# Reading a nanobody interface on the VapC ribonuclease

The target is ribonuclease VapC from Ruania; the sequence shown may be one domain of it. Residues are numbered sequentially along each chain, not by an antibody scheme.

Target, VapC: MIVVDTNVLSEPLRPSPDPLVLAWLAGHQQQIALTTISIAELLYGARRLPKGRGQSHLLAAIDQLVESAADRLYDFDRAAAASYASLRSERDRAGQPGATEDLMIAGICRVHHASLATRNGRDFLGCGLQLIDPWSPHTTQP

Starting nanobody: QVQLVESGGGLVQPGRSLRLSCAASGYDFSDLSTAWYRQAPGKQRELVASISTNGGTYYADSVKGRFTISRDNGKNTVYLQMNSLKPEDTAVYYCNVAILPYWGQGTQVTVSS

The predicted pose of the binder on its target:
């Protein structure tokens, strides 16, 4: 299973999505997992938009993503919380603090033994994850 | 439930045209980017064209200038107009909506003399 971060997950929602990322998503859709952390970030981003047709369409698109991935949606549960706490503690001791949401996603990935697809792999270095960059042709081969 | 149904494929001679359709039920095409993909025998599925939420388009170099993607929101349908067809365009064509795991049977396009 490959967990996608918020940036990867949001690409199909963008006005000018990168076609390599679209092709990567289509080629791996049975291997892709989502996290409730990424869904929270998408929903927050949508709720910041002005009320109207644009916001309503984006909220509907996010609901479709959640419904379609219900069996591949990973929660930030008790095991993920323990994994997150260990990761954050290790990174703080190493002087390499990370964003809370990123370390929560990394914790989820470790619980499920999942790879992480992200554009910002440097933010996840030292988390013990296999990293994939869908924007790089060398990492998007089927 | 979301369903995507491709149609409009067939057997045609080189230089001819076909128009593919992708009809959706349970989904509004304006909500996510939609793309056409194709898969020739023994090859990987490749992106052919995409249309974004605001109507922006992308085309693979192999089809640019010959193929046109469009969306009719009134009919909730995405089209692929394929002109000047070549034998290398022979494939099963699929539409897909981003990360959604809904693939239809596709529609076969065969270009041969």
């Amino acid at each position: 299973m490959i967990v996608v971060d918020t940036n990867v997950l949001s690409e199909p929602l963008r006005p000018s999505p990168d076609p390599l990322v679209l092709a990567w998503l289509a080629g791996h859709q049975q291997q892709i997992a989502l996290t409730t952390i990424s869904i929270a970030e998408l929903l927050y981003g949508a709720r910041r938009l002005p009320k109207g047709r644009g916001q309503s369409h984006l909220l509907a698109a996010i609901d479709q993503l959640v419904e379609s991935a219900a069996d591949r949606l990973y929660d930030f549960d008790r095991a993920a919380a323990a994994s997150y706490a260990s990761l954050r503690s290790e990174r703080d001791r190493a002087g390499q603090p990370g964003a809370t949401e990123d370390l929560m996603i990394a914790g989820i990935c470790r619980v499920h033994h999942a790879s992480l697809a992200t554009r910002n792999g440097r933010d996840f270095l030292g988390c013990g994850l296999q990293l994939i960059d869908p924007w790089s042709p060398h990492t998007t081969q089927p | 439930q979301v369903q995507l149904v491709e149609s409009g494929g067939g057997l045609v001679q080189p230089g001819r045209s076909l128009r593919l359709s992708c009809a959706a039920s349970g989904y509004d095409f304006s909500d996510l980017s939609t793309a056409w993909y194709r898969q020739a025998p023994g090859k990987q599925r490749e992106l052919v064209a995409s249309i974004s939420t605001n109507g922006g388009t992308y085309y693979a170099d192999s089809v640019k200038g010959r193929f046109t993607i469009s969306r009719d929101n009134g009919k909730n349908t995405v089209y692929l107009q394929m002109n000047s067809l070549k034998p290398e365009d022979t494939a099963v064509y699929y539409c897909n909506v981003a990360i959604l795991p809904y693939w239809g049977q596709g529609t076969q396009v065969t270009v041969s003399s």

Every structure and every outcome described here is a computed prediction, not a laboratory measurement.

## CDR2, CDR3 and the middle of CDR1

The first mutant carries two substitutions: S to V at position 52, in CDR2, and P to S at position 101, in CDR3. The parent sequence has no reliably placed pose on VapC, so what S52 and P101 touch cannot be stated. The modelled interaction gets weaker, and the parent sequence is kept. The mutant has no trustworthy pose either, so contacts offer no explanation.

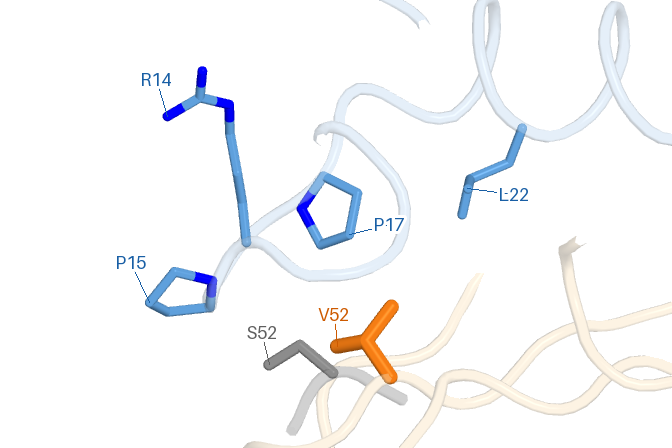
Close-up of S to V at position 52, with the old side chain gray, the new one orange, and the target's R14, P15, P17 and L22 blue. Each close-up shows one of several predicted models, with close polar atoms joined by dashes; some don't hold up in repeat predictions, and the text doesn't count them.

The next mutant takes S to W at position 50 and S to L at position 52, both in CDR2, together with P to N at position 101. All three old residues are still without dependable contacts. Again the modelled interaction gets weaker, and none of the substitutions is carried forward. The new side chains are no better placed, so the cause stays open.

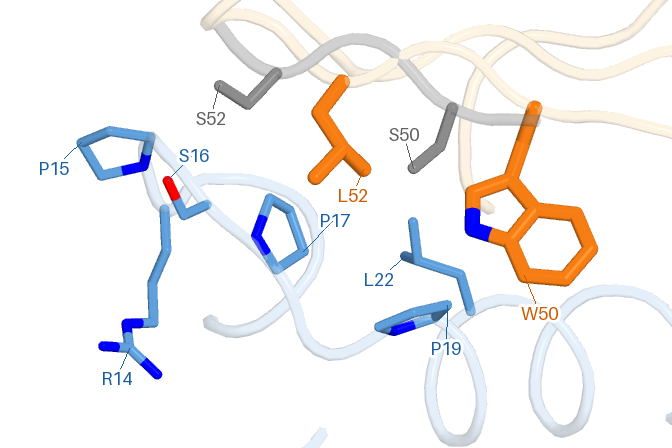
Close-up of S to W at position 50 and S to L at position 52, near the target's R14, P15, S16, P17, P19 and L22.

A single substitution follows in CDR1: S to L at position 33. The serine has no assignable partner on the target. The modelled interaction stays about as strong as before, and the parent sequence remains unchanged. Swapping a small polar residue for a larger hydrophobic one does not produce a reliable pose, and no contact can be credited or blamed.

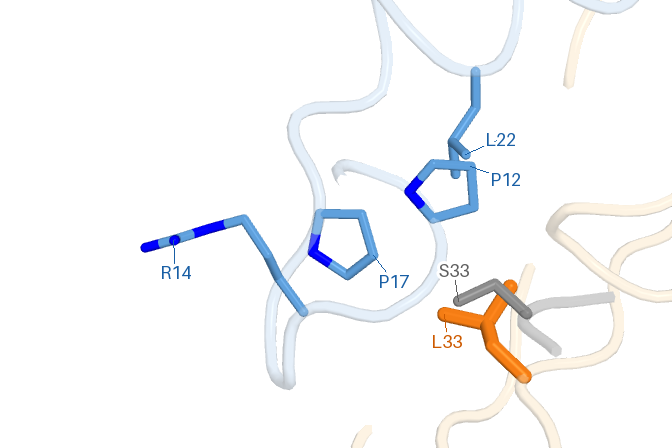
Close-up of S to L at position 33, near the target's P12, R14, P17 and L22.

Back in CDR2, a mutant combines S to E at position 52 with T to Y at position 53. Neither old residue has a settled position against VapC. The modelled interaction gets weaker, so both substitutions are dropped. With no dependable pose, the effects of the added charge and the added ring cannot be told apart.

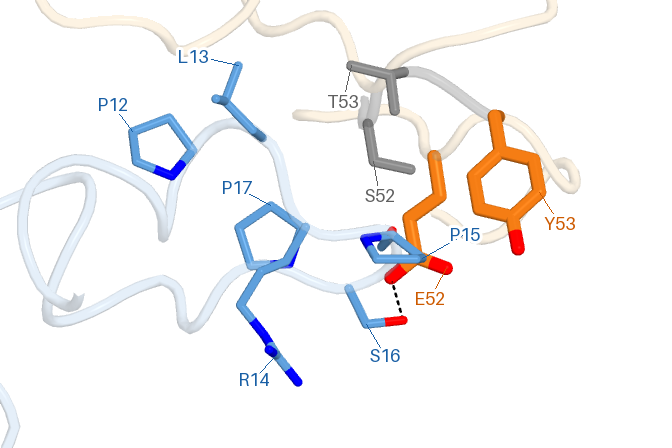
Close-up of S to E at position 52 and T to Y at position 53, near the target's P12, L13, R14, P15, S16 and P17.

## The aromatic pair in CDR1 and its surroundings

Two neighbors in CDR1 change together: D to Y at position 31 and L to F at position 32. In the parent sequence, neither has a defined contact. The modelled interaction gets far stronger, and this double mutant becomes the parent sequence. A confident pose now appears. Y31 lies against the target's H57, A60, A61 and Q64, while F32 packs against P12, L13 and A61. A likely reason is that aromatic rings suit this largely hydrophobic surface better than an acid and a smaller side chain, though the pair was not separated.

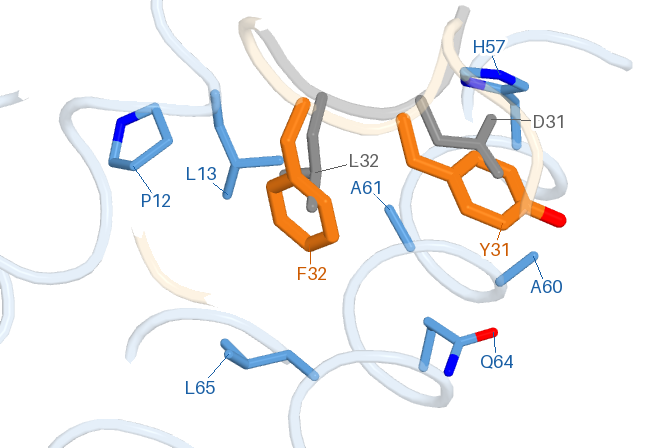
Close-up of D to Y at position 31 and L to F at position 32, near the target's P12, L13, H57, A60, A61, Q64 and L65.

The next mutant returns F to L at position 32, and adds S to R at position 50 and L to F at position 100, in CDR3. Before the change, F32 packs against P12, L13 and A61, and S50 only grazes L22. L100 packs against L65, and its backbone hydrogen-bonds to Q29. The modelled interaction gets far weaker, and the parent sequence stands. The confident pose is gone, taking all these contacts with it. Losing the F32 ring may contribute, but the three substitutions cannot be ranked.

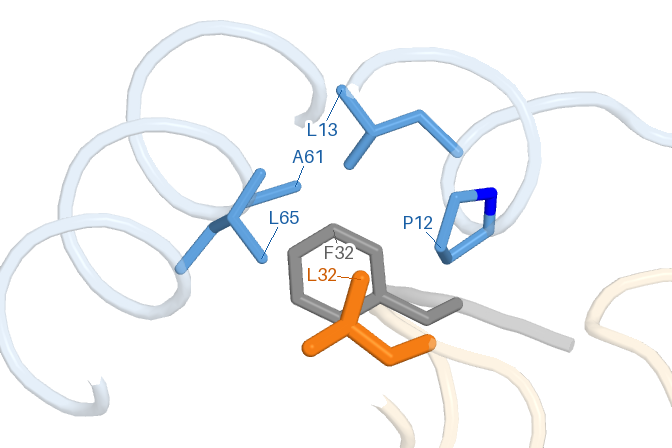
Close-up of F to L at position 32, near the target's P12, L13, A61 and L65.

Position 32 changes again, now F to W, alongside T to H at position 53 and Y to V at position 58, both in CDR2. In the parent sequence, T53 packs against L13 and Y58 against P19, with F32 placed as before. The modelled interaction gets far weaker, so this mutant is set aside. W32 keeps its predecessor's contacts and adds L65, H53 shifts to P15, and V58 stays on P19. Meanwhile Y31 loses A60, A61 and Q64. The larger ring at position 32 may crowd its neighbor, but the contacts do not settle which substitution matters.

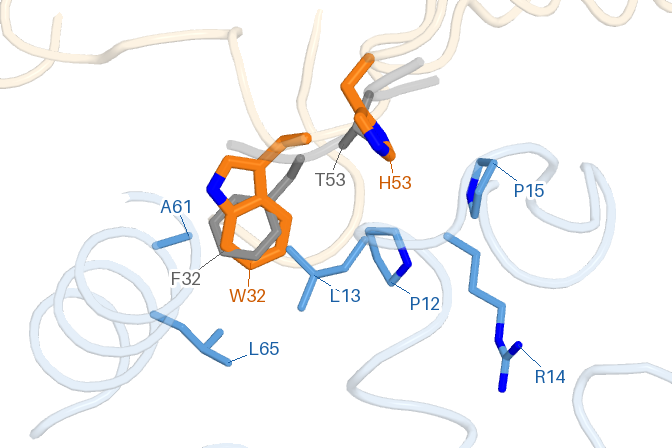
Close-up of F to W at position 32 and T to H at position 53, near the target's P12, L13, R14, P15, A61 and L65.

A further CDR1 mutant pairs G to S at position 26 with Y to M at position 31. G26 sits at the edge of Q64, and Y31 covers H57, A60, A61 and Q64. The modelled interaction gets weaker, and neither substitution is kept. S26 touches Q64 as lightly as glycine did. M31 retains only A60 and A61, and the binder's Y102 loses a hydrogen bond to S68. Methionine is hydrophobic but has no aromatic ring, which may explain its narrower contact.

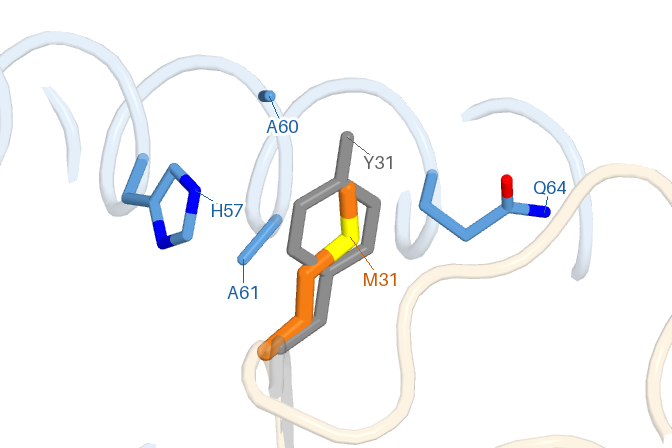
Close-up of Y to M at position 31, near the target's H57, A60, A61 and Q64.

## CDR2 at position 53

One substitution is made here: T to R at position 53. The threonine packs against the target's L13. The modelled interaction gets stronger, and R53 joins the parent sequence. Its side chain hydrogen-bonds to the backbone of L13 and packs against P15. Nearby, N54 gains a backbone-to-backbone hydrogen bond with P15. Y31 gains L13 and L58 but gives up A60 and Q64, and S30 loses a hydrogen bond to H57. Arginine's length and hydrogen-bonding capacity probably help it hold this spot.

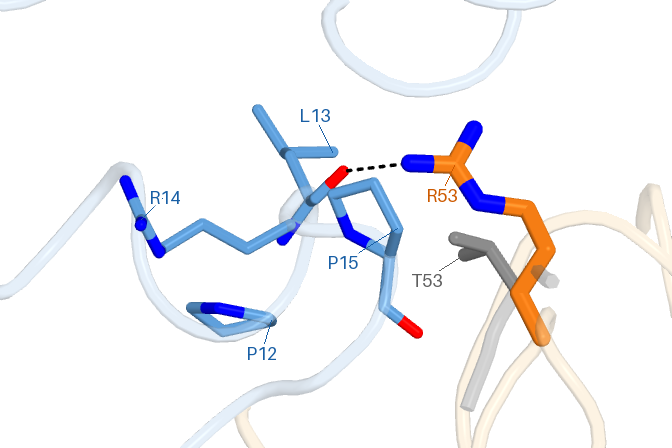
Close-up of T to R at position 53, near the target's P12, L13, R14 and P15.

## CDR3 at position 99, with CDR1 and CDR2 partners

In CDR3, I becomes N at position 99. The isoleucine packs against the target's P12 and L65. The modelled interaction gets far weaker, and I99 is retained. N99 still meets P12 but exchanges L65 for L25. The likely cost is a polar amide set against hydrophobic residues, with no hydrogen bond from it seen in the model.

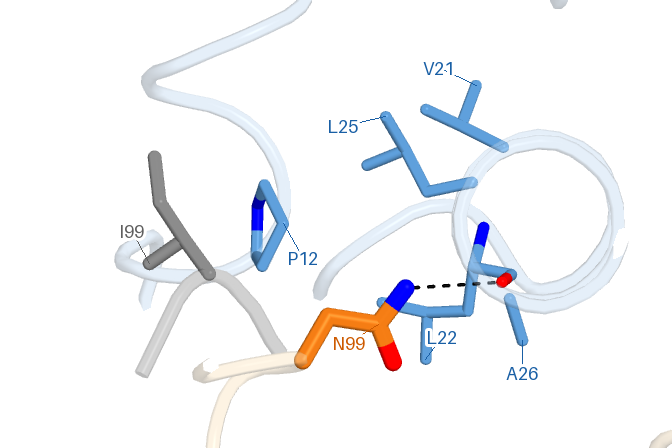
Close-up of I to N at position 99, with the old binder laid onto the new pose, near the target's P12, V21, L22, L25 and A26.

The following mutant spans all three loops: Y to D at position 31, S to A at position 52 and P to E at position 101. Y31 packs against L13, H57, L58 and A61. The side chain of S52 hydrogen-bonds to the backbone of P15, and P101 rests on S68. The modelled interaction gets far weaker, and all three substitutions are discarded. No confident pose survives. An acid in place of Y31 would put charge among hydrophobic neighbors, a plausible part of the loss, but the three effects remain entangled.

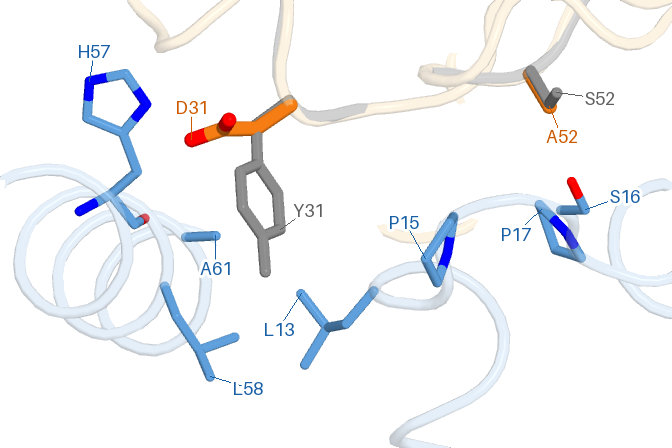
Close-up of Y to D at position 31 and S to A at position 52, with the variant laid onto the earlier design's pose, near the target's L13, P15, S16, P17, H57, L58 and A61.

Next come R to L at position 53 and I to Y at position 99. R53 holds the backbone of L13 through its side chain and packs against P15; I99 packs against P12 and L65. The modelled interaction gets far weaker, and the parent sequence is unchanged. L53 packs against L13 but cannot replace the side-chain hydrogen bond. Y99 packs against L9, P12 and L65, its side chain bonds to the backbone of L9, and its own backbone bonds to R72. S33 gains a backbone-to-backbone bond with P12 while N54 loses its bond with P15, and Y31 trades L13 and L58 for A60 and Q64. Losing arginine's hydrogen bond may matter, yet the richer contacts at position 99 leave the size of the drop unexplained.

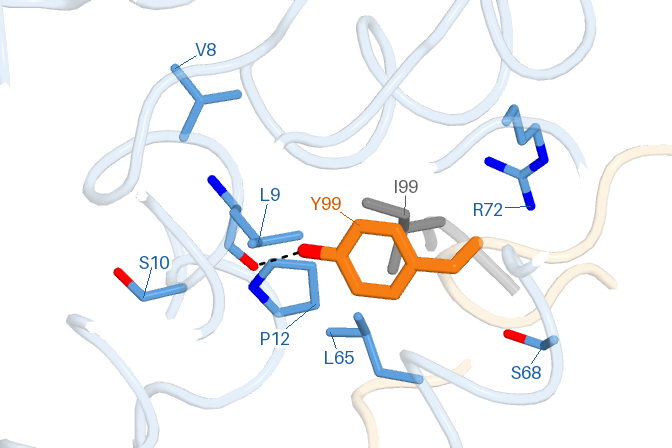
Close-up of I to Y at position 99, near the target's V8, L9, S10, P12, L65, S68 and R72.

## CDR1 at position 33

Position 33 is revisited with S to D alone. In the current pose, the serine lightly touches the target's P17 and L22. The modelled interaction gets far weaker, and S33 stays. The confident pose disappears. A negative charge facing two hydrophobic residues is a probable reason, even though the original contact is slight.

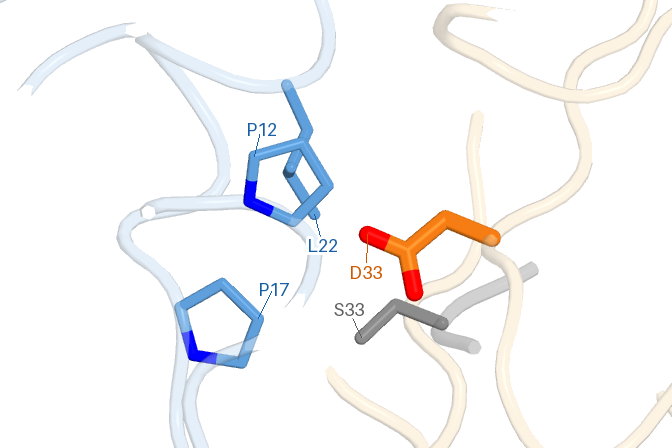
Close-up of S to D at position 33, near the target's P12, P17 and L22.

## CDR3 from position 99 to 102, with position 52

I to S at position 99 is tested by itself, again replacing the packing against P12 and L65. The modelled interaction is about equally strong, and the parent sequence keeps I99. The serine side chain hydrogen-bonds to the backbone of L22 and packs against L25 and A26, while its backbone bonds to Q29. N96 loses its own hydrogen bond to Q29. The new hydrogen bonds may offset the lost hydrophobic packing.

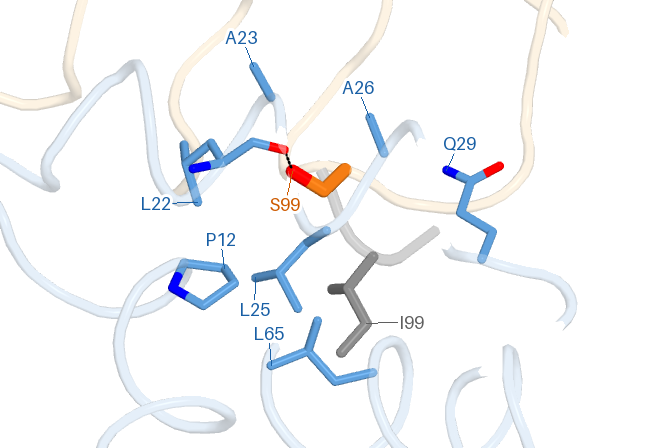
Close-up of I to S at position 99, near the target's P12, L22, A23, L25, A26, Q29 and L65.

The next mutant joins S to N at position 52 with P to F at position 101 and Y to T at position 102. S52 bonds to the backbone of P15, P101 packs against S68, and Y102 skims Q29 and S68. The modelled interaction gets stronger, and all three substitutions enter the parent sequence. F101 spreads over Q29, I32, S68, A69 and R72; N52 packs against S16, and T102 just reaches Q29. Y31 gains a side-chain hydrogen bond to the backbone of L13. In exchange, N54 loses its bond with P15, and both N96 and the backbone of L100 lose theirs with Q29. The broad phenylalanine surface is a reasonable explanation, but the three were not tested apart.

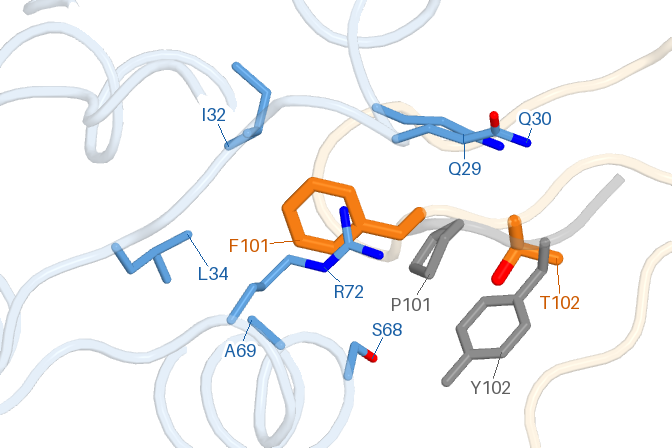
Close-up of P to F at position 101 and Y to T at position 102, near the target's Q29, Q30, I32, L34, S68, A69 and R72.

## The assembled interface

This last mutant is the best design overall, with a modelled interaction far stronger than that of the starting nanobody.

Final nanobody: QVQLVESGGGLVQPGRSLRLSCAASGYDFSYFSTAWYRQAPGKQRELVASINRNGGTYYADSVKGRFTISRDNGKNTVYLQMNSLKPEDTAVYYCNVAILFTWGQGTQVTVSS

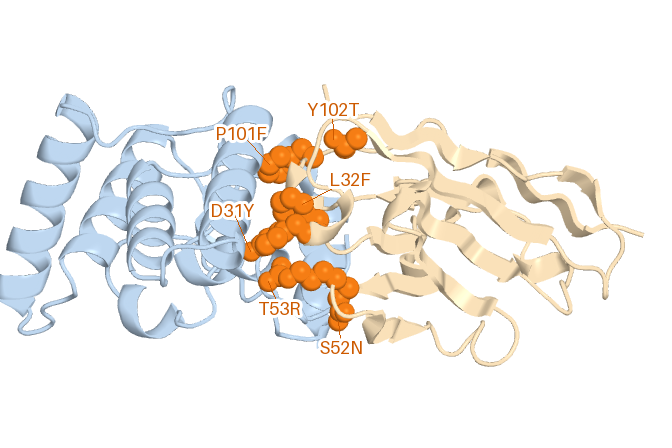
The whole final complex, with the target pale blue, the binder pale orange, and the side chains that differ from the start shown as orange spheres.

## What this target wants from a binder

The predictions favor a binder that covers VapC's hydrophobic helical surface and also hydrogen-bonds to the exposed backbone near L13. In CDR1, aromatic residues at 31 and 32 carry much of the modelled interface. Tyrosine is the best choice seen at 31, and phenylalanine at 32, although their alternatives were tried only alongside other changes. Position 33 favors a small, uncharged serine; aspartate there is predicted to be costly.

In CDR2, position 53 favors arginine, which reaches both L13 and P15. Position 52 accommodates small polar serine or asparagine, but the asparagine's own contribution is unknown. Y58 on P19, and the framework residues Y37, L47 and W103, complete the contact, with W103 also hydrogen-bonding to Q29.

In CDR3, position 99 accepts isoleucine or a serine that finds hydrogen bonds, whereas asparagine is disfavored. Position 101 appears to benefit from a broad aromatic side chain, with the caution that phenylalanine arrived with two other substitutions. Above all, the predictions advise against placing acids against the hydrophobic surface, and against giving up the aromatic contacts of CDR1 without an equally good replacement.